Computed variants of a two-helix minibinder against inosine-5'-monophosphate dehydrogenase

An arginine gives this binding site its character: a positive charge on a helix, bordered by small residues and close to a broad hydrophobic surface. It belongs to inosine-5'-monophosphate dehydrogenase, an enzyme of guanine nucleotide synthesis; the chain modelled here may be only one domain of it. The binder is a minibinder of 67 residues. The complexes are computer models, and each judgement about binding is calculated from them, not measured at the bench.

Target sequence: MPTGIKVEDAMVTVVITAKPNQTVLDASKIMKEKNVGSVIICEGESPVGIVTREDIVNKVVSEDKIASKIMLKEIMNKNLVTCTPDCDISEAARMMSKNRYERLPIVSLGKLVGIISTREIAKVAPAVIEILTEHLRIEEPQNFEEETNEGECELCGNYAEKLYKINDKWTCESCKEEAREL

Starting binder sequence: QIDLDDFDEDDEEIIEIAIIILRIYLDYMRKNGVEPSEYVKRLLRFIVRLEKIYDAIRERREKEQQQ

The predicted pose of the binder on its target:
Amino acid sequence: MPTGIKVEDAMVTVVITAKPNQTVLDASKIMKEKNVGSVIICEGESPVGIVTREDIVNKVVSEDKIASKIMLKEIMNKNLVTCTPDCDISEAARMMSKNRYERLPIVSLGKLVGIISTREIAKVAPAVIEILTEHLRIEEPQNFEEETNEGECELCGNYAEKLYKINDKWTCESCKEEAREL
Amino acid sequence: QIDLDDFDEDDEEIIEIAIIILRIYLDYMRKNGVEPSEYVKRLLRFIVRLEKIYDAIRERREKEQQQ
Repeated sequence: MPTGIKVEDAMVTVVITAKPNQTVLDASKIMKEKNVGSVIICEGESPVGIVTREDIVNKVVSEDKIASKIMLKEIMNKNLVTCTPDCDISEAARMMSKNRYERLPIVSLGKLVGIISTREIAKVAPAVIEILTEHLRIEEPQNFEEETNEGECELCGNYAEKLYKINDKWTCESCKEEAREL
Repeated sequence: QIDLDDFDEDDEEIIEIAIIILRIYLDYMRKNGVEPSEYVKRLLRFIVRLEKIYDAIRERREKEQQQ
């Protein structure tokens, strides 16, 4: 286990789902209201498919079909890729990247128990990266090179205890925004 | 200056995962309109270094399979 952080420690247990006999319009409203790019399709507690915004565009809108008349079971991807709660979060991230999933269903004993999204991975990413870089013996970039760059600001001429290099000019804190516009 | 002899198959996997997670993290920050801090900027430079290491390992492995 590269990180030792399990999916169950990062996942969301209140999962946004829909039923196979609901419409594409229903799923579109869920995506809009909940601001999600996909919906897991469940029969009871069992996940049976996934529908994404891309599926709706490619299979319904681009074919000039009426969203309120198309059931989710008609367009859903039935080859659902899932992870278990005890998976290492790194494996979940790999599976999401490989399959282009924004959200990965977490399944235990055939039942949907949670979901992990890029949001959940992003929230734990700093800790995960720290762990992974320790394994590689590559020192993470730190504030070690925060040397004191004292001198005259090249824009205003005032002496500053700390200068920033912006657009090839050493500038003071007060001039940073002006330097960026050049 | 990358020493490819310092990395094994386990290191290659860890590098791949780090790249994936860093890209998810940076993309999430950008989508939420968060201005990159100096810490995030250093992480971005770090991911570029990791991608170079990963590419070099992959190229070495491909050459070894041809021989």

The arginine is target Arg94. In the starting model it forms a salt bridge with binder Glu13 and also touches binder Ile17 and Ile20. Around it, the first binder helix lies against target Ala93, Ser97, Ile121, Ala125, Val128, Ile129, Leu132 and Leu136. Binder Phe7, in the loop before that helix, meets target Ile138, while Phe46 on the second helix meets target Thr133 and Pro141. Each variant below is compared with the parent sequence, meaning the best-ranked sequence up to that point.

1. The first variant combines Ile2Val + Ile17Asp. Predicted affinity rises, and this variant becomes the parent sequence. Position 2 lies in the binder's N-terminal loop and has no steady target contact with either side chain. Position 17 is on the first helix, where Ile17 touches target Ser90, Arg94 and Leu132. Asp17 gives up Leu132, keeps Ser90 and forms a salt bridge with Arg94. A plausible reason for the gain is that a negative side chain suits the positively charged arginine better than an aliphatic one. On the second helix, binder Tyr39 also gains contacts with target Gln142 and Asn143, and Leu43 with Pro141.

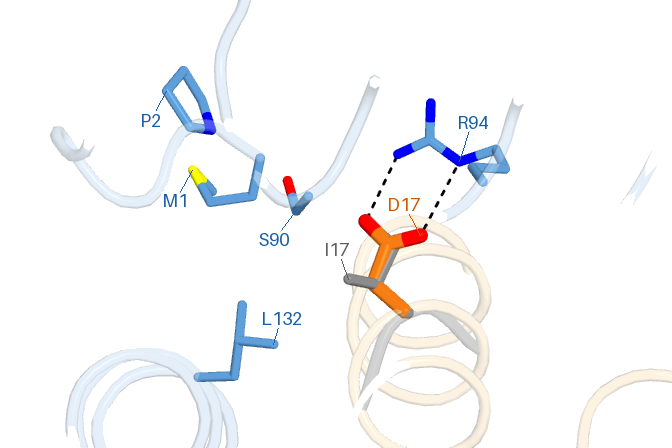
Close-up of Ile17Asp near target Met1, Pro2, Ser90, Arg94 and Leu132, with the old side chain gray, the new one orange and the target residues blue. Throughout, dashed lines are the polar contacts of just the one model drawn; the text follows the consensus of the predictions, so the two can differ.

2. The next variant carries Tyr39Gln + Phe46Leu, both on the second helix. It ranks higher than the parent sequence and replaces it. Tyr39 touches target Gln142 and Asn143; Gln39 has only a marginal contact with Pro126. Phe46 spans Thr133, Ile138, Glu140 and Pro141, whereas Leu46 keeps Thr133 alone. Elsewhere, the side chain of binder Arg49 gains a hydrogen bond to the backbone of target Glu139, while Leu43 loses Pro141 and Ile14 loses His135. Glu13 also loses its packing against Arg94. Most of these changes are losses, so the contacts do not clearly explain the predicted gain, and the two replacements cannot be ranked against each other.

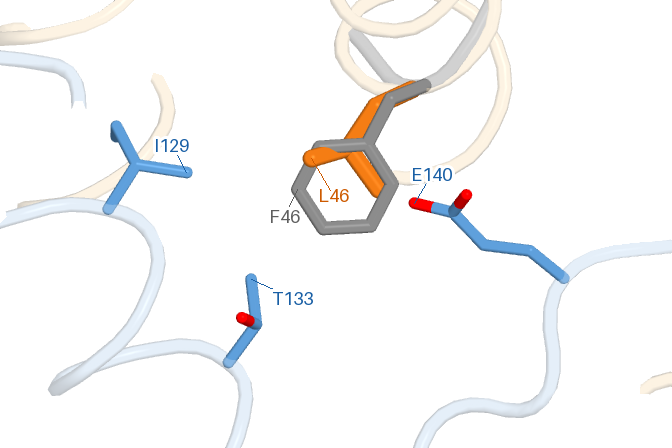
Close-up of Phe46Leu, with the old binder laid onto the new pose, near target Ile129, Thr133 and Glu140.

3. Ile21Val is a single replacement in the middle of the first helix. Predicted affinity is essentially unchanged, and the parent sequence stays. Ile21 touches target Ser90, Ala93, Ala125, Val128 and Ile129. The shorter Val21 retains Ala125, Val128 and Ile129 but loses the other two. Valine is still aliphatic, which may be enough for this hydrophobic part of the target.

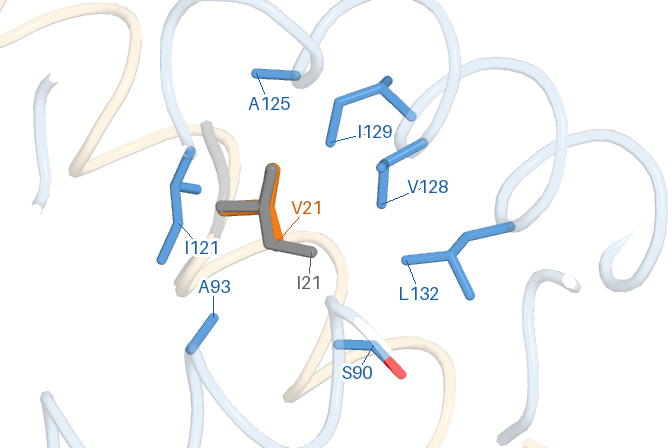
Close-up of Ile21Val near target Ser90, Ala93, Ile121, Ala125, Val128, Ile129 and Leu132.

4. Ile14Leu + Tyr25Leu places two leucines on the first helix. The combination is computed to be unfavorable, so the parent sequence is retained. Ile14 touches target Met1, Leu132 and Leu136; Leu14 holds Leu136, picks up Pro2 and loses the other two. At position 25, tyrosine and leucine meet the same target residues, Ala122, Ala125 and Pro126. Binder Glu13 regains packing against Arg94. The altered hydrophobic contacts of Leu14 may contribute to the predicted loss, but the loss of the aromatic ring at position 25 could matter too, and this variant does not separate them.

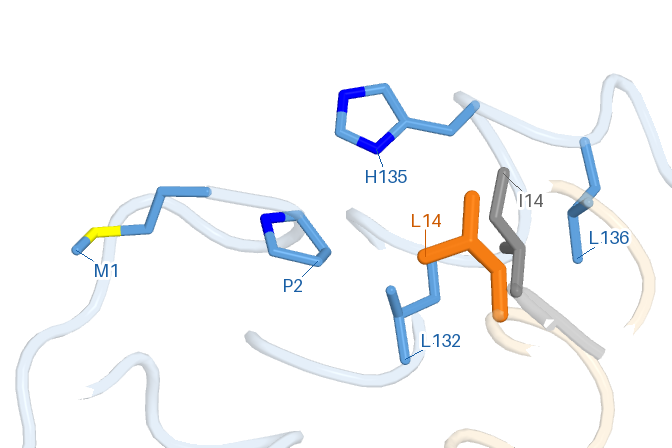
Close-up of Ile14Leu near target Met1, Pro2, Leu132, His135 and Leu136.

5. Phe7Met changes the loop residue just ahead of the first helix. Predicted affinity falls, and the parent sequence is kept. Phe7 lies against target Ile138. Met7 loses that contact and makes only a slight one with Leu136, although Glu13 again packs against Arg94. As this is a single replacement, the predicted loss belongs to position 7. It is consistent with the aromatic ring being a better hydrophobic partner for Ile138 than the flexible methionine.

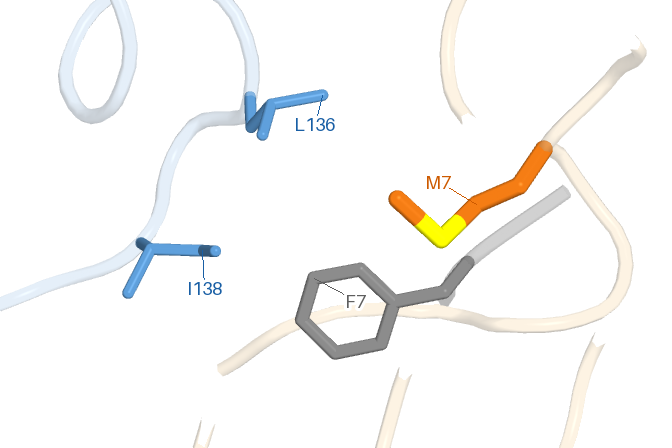
Close-up of Phe7Met near target Leu136 and Ile138.

6. Ile20Phe + Tyr25Phe introduces two phenylalanines on the first helix. The result is a large predicted loss, and the parent sequence is unchanged. Ile20 touches target Ala93, Arg94 and Ser97, while Phe20 keeps only Ser97. Phe25 meets the same residues as Tyr25: Ala122, Ala125 and Pro126. The bulk of Phe20 may be poorly accommodated beside such small residues as Ala93 and Ser97. Tyr25Phe also removes a hydroxyl group, however, so the loss cannot be assigned to position 20 alone.

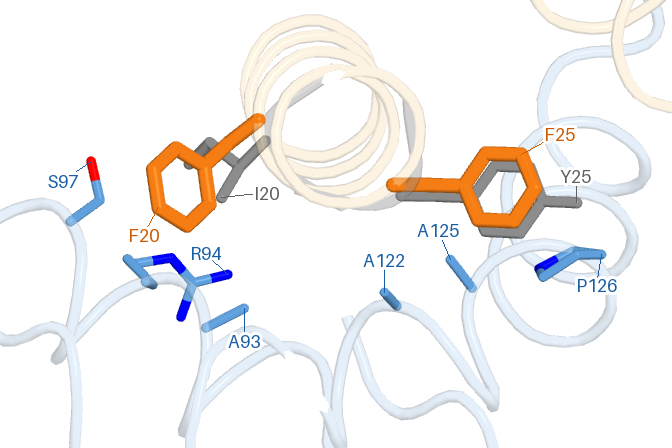
Close-up of Tyr25Phe and Ile20Phe near target Ala93, Arg94, Ser97, Ala122, Ala125 and Pro126.

7. Leu43Phe is a single replacement on the second helix. It is computed to be favorable, and the variant becomes the parent sequence. Leu43 makes only a weak contact with target Ile129. Phe43 lies firmly against both Pro126 and Ile129, and the neighboring binder Arg42 gains a salt bridge with target Glu130. The larger aromatic side chain probably covers this hydrophobic patch better than leucine does. The salt bridge may also help, but it appears with the replacement and is not tested separately.

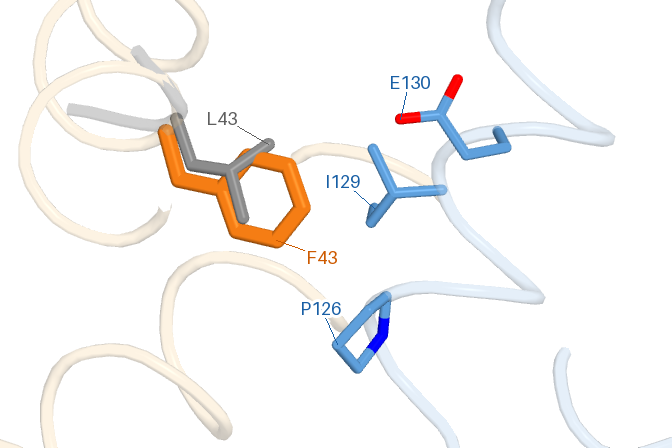
Close-up of Leu43Phe near target Pro126, Ile129 and Glu130.

8. Ile14Met + Leu44Met pairs one replacement on each helix. The variant ranks level with the parent sequence, which is carried forward. Ile14 touches target Met1, Leu132 and Leu136; Met14 exchanges Met1 for His135 and keeps both leucines. Leu44 has no steady target contact, and Met44 adds only a marginal one with Phe144. Glu13 gains packing against Arg94, and binder Ile21 gains Ile121. Methionine is also hydrophobic, which may explain why the exchange at position 14 costs little here.

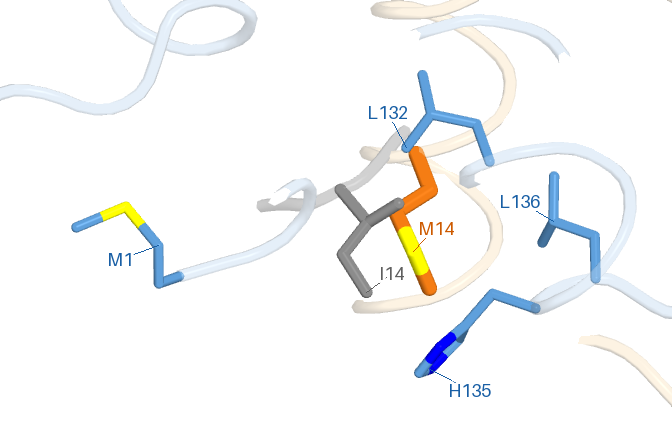
Close-up of Ile14Met near target Met1, Leu132, His135 and Leu136.

9. Glu13Gln + Tyr28Glu alters two positions on the first helix. No clear predicted gain or loss follows, and the parent sequence stands. Glu13 forms a salt bridge with target Arg94; the uncharged Gln13 can only pack against it. Tyr28 touches Arg119 and Ala122, and Glu28 keeps both while adding contact and a hydrogen bond with Thr118. The binder shifts in its modelled pose, and Leu46 loses Thr133. The new polar contact at position 28 may offset the lost charge pair, though the shift makes this uncertain.

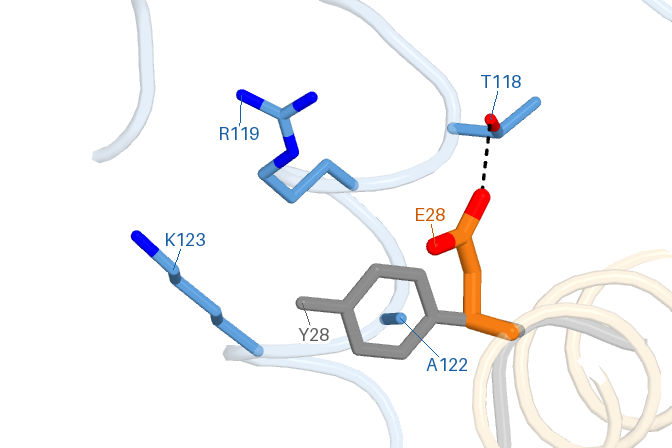
Close-up of Tyr28Glu near target Thr118, Arg119, Ala122 and Lys123.

10. Gln1Ser replaces the first residue of the binder. Predicted affinity holds steady, leaving the parent sequence in place. Neither glutamine nor serine has a steady target contact here, which fits the neutral result. Away from the replacement, binder Arg45 packs against target Gln142, and its side chain forms hydrogen bonds to the backbones of Pro141 and Gln142. These additions bring no clear predicted benefit.

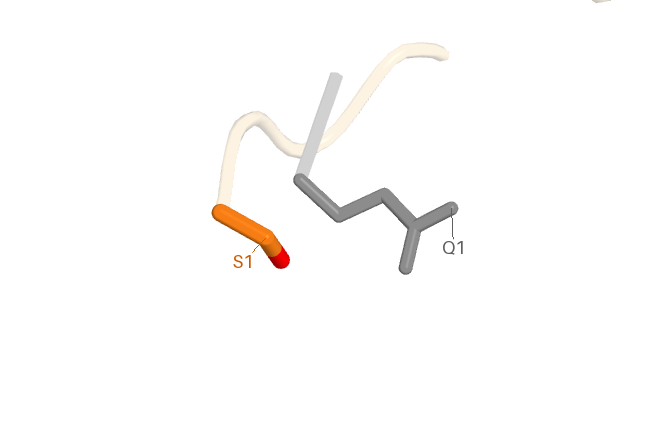
Close-up of Gln1Ser, with no target residue close enough to be drawn.

11. Ile14Met + Tyr28Glu joins two replacements on the first helix. The pair is computed to be neutral, and the parent sequence does not change. Met14 again exchanges target Met1 for His135 while keeping Leu132 and Leu136. Glu28 again keeps Arg119 and Ala122 and adds Thr118, including a hydrogen bond. Binder Phe7 gains Leu136, Glu13 packs against Arg94, and Ile21 gains Ile121. Several contacts are added without a higher rank, and the contacts do not show why.

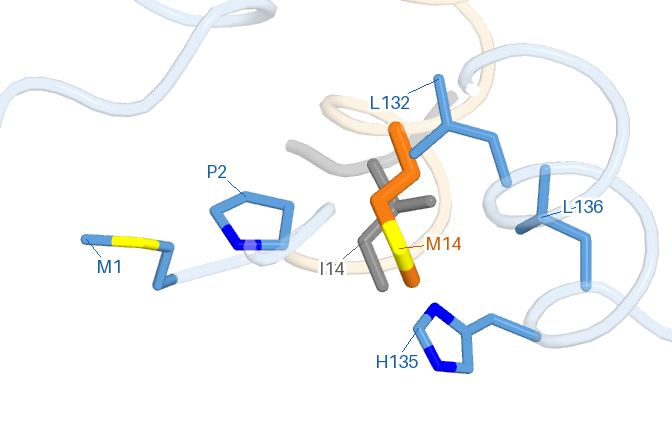
Close-up of Ile14Met near target Met1, Pro2, Leu132, His135 and Leu136.

12. Ile15Val + Tyr28Glu also falls on the first helix. Its rank matches that of the parent sequence, which remains the reference. Ile15 and Val15 both lie against target Leu136, so the shorter aliphatic side chain preserves the contact. Glu28 makes the same set of contacts as before, with Thr118, Arg119 and Ala122. Binder Phe7 gains Leu136, but Arg42 loses its salt bridge with target Glu130. Gains and losses may balance, though the paired replacements leave their separate effects unknown.

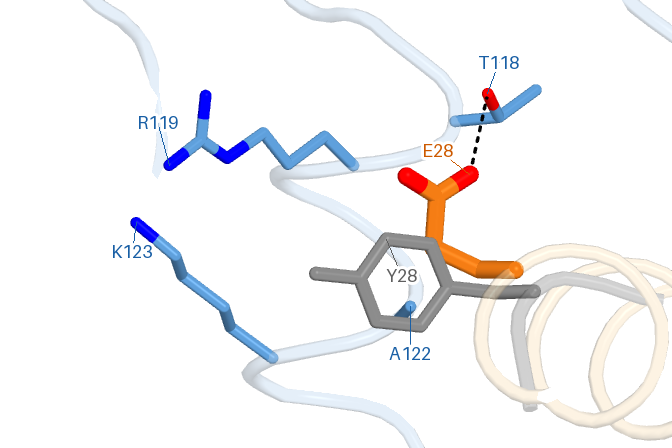
Close-up of Tyr28Glu near target Thr118, Arg119, Ala122 and Lys123.

13. Ile15Val + Arg49His spans both helices. Predicted affinity shows no meaningful change, and the parent sequence persists. Val15 keeps the contact with target Leu136. The side chain of Arg49 forms a hydrogen bond to the backbone of Glu139; His49 loses it and has only slight contact with Ile138 and Glu139. That hydrogen bond therefore seems dispensable in this pairing, unless Val15 compensates for its loss.

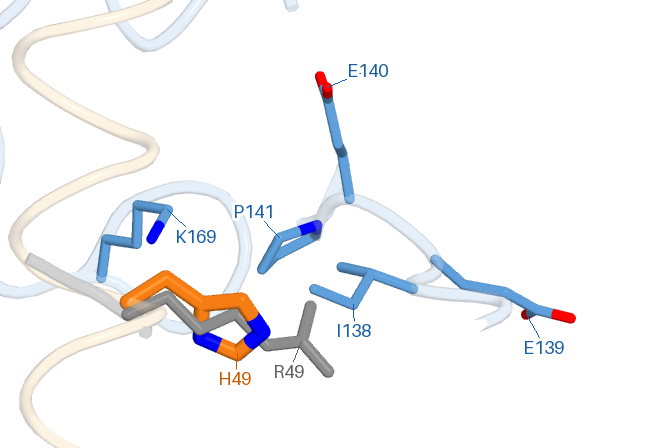
Close-up of Arg49His near target Ile138, Glu139, Glu140, Pro141 and Lys169.

14. Arg42Lys + Arg45Phe changes two basic residues on the second helix. The variant is neither favorable nor unfavorable by computation, and the parent sequence is retained. Arg42 forms salt bridges with target Glu130 and Glu140; Lys42 keeps only the one with Glu140. Arg45 has no steady target contact, and Phe45 gains just a marginal one with Pro141. On the first helix, Glu16 forms a salt bridge with Arg94, and the side chain of Asp17 forms a hydrogen bond to the backbone of Met1. Lysine preserves the positive charge at position 42, which may limit the cost of the replacement.

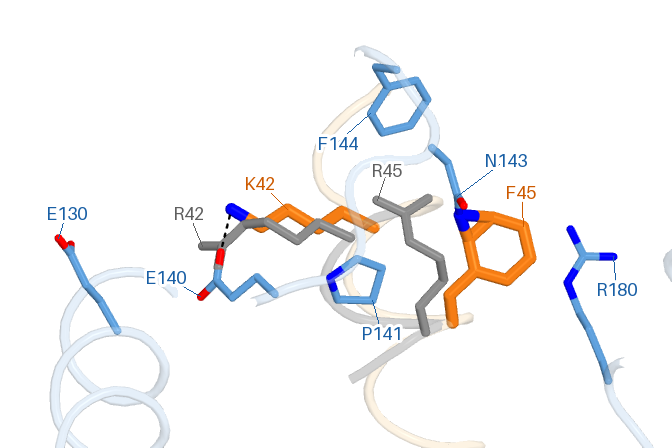
Close-up of Arg42Lys and Arg45Phe near target Glu130, Glu140, Pro141, Asn143, Phe144 and Arg180.

15. Ile15Trp puts a large aromatic residue on the first helix. Predicted affinity falls sharply, and the parent sequence is kept. Trp15 still touches target Leu136, as Ile15 does, but contacts change elsewhere: Ile14 loses Met1, Leu46 loses Thr133, and Phe43 exchanges Pro126 for Thr133. Binder Val40 gains Pro126. The size of tryptophan is the likely problem, since the smaller valine keeps the same Leu136 contact without a clear penalty in its pairings.

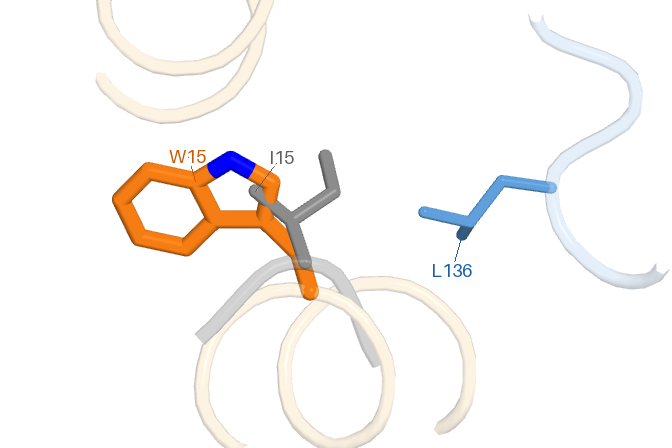
Close-up of Ile15Trp near target Leu136.

The best-ranked sequence overall is the variant formed by Leu43Phe. It differs from the starting design by Ile2Val, Ile17Asp, Tyr39Gln, Leu43Phe and Phe46Leu, and its predicted affinity is far higher than that of the start.

Final binder sequence: QVDLDDFDEDDEEIIEDAIIILRIYLDYMRKNGVEPSEQVKRFLRLIVRLEKIYDAIRERREKEQQQ

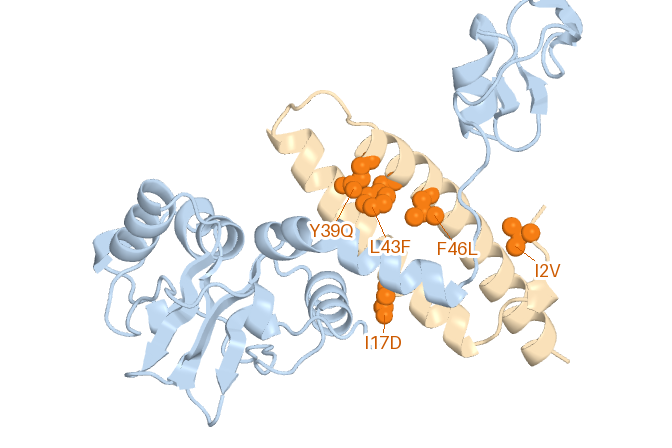
The whole final complex, with the target pale blue, the binder pale orange and the side chains that differ from the start shown as orange spheres.

What the predictions favor is a first helix that is mostly hydrophobic but places acids near target Arg94. Asp17 is the better-supported acid, though it arrives together with Ile2Val; Glu13 also pairs with Arg94, yet glutamine is tolerated there alongside Tyr28Glu. Aliphatic side chains suit positions 15 and 21, where isoleucine and valine perform alike, with position 15 tested for valine only in pairs. Position 14 accepts isoleucine or, in pairs, methionine. Phenylalanine is favored at position 7, against Ile138, and at position 43, against Pro126 and Ile129. Position 42 suits a positive charge facing Glu130 and Glu140, and position 28 accepts tyrosine or glutamate in the combinations tried.

The clearest things to avoid are tryptophan at position 15 and methionine at position 7. Phenylalanine at position 20 and the loss of Tyr25 are also best avoided, but with less certainty, because those replacements were tested only in combination. Gln39 and Leu46 are favored as a pair, without a clear reason in the contacts. More contacts alone do not guarantee a better prediction: side chains whose size and charge match the target surface are the safer guide.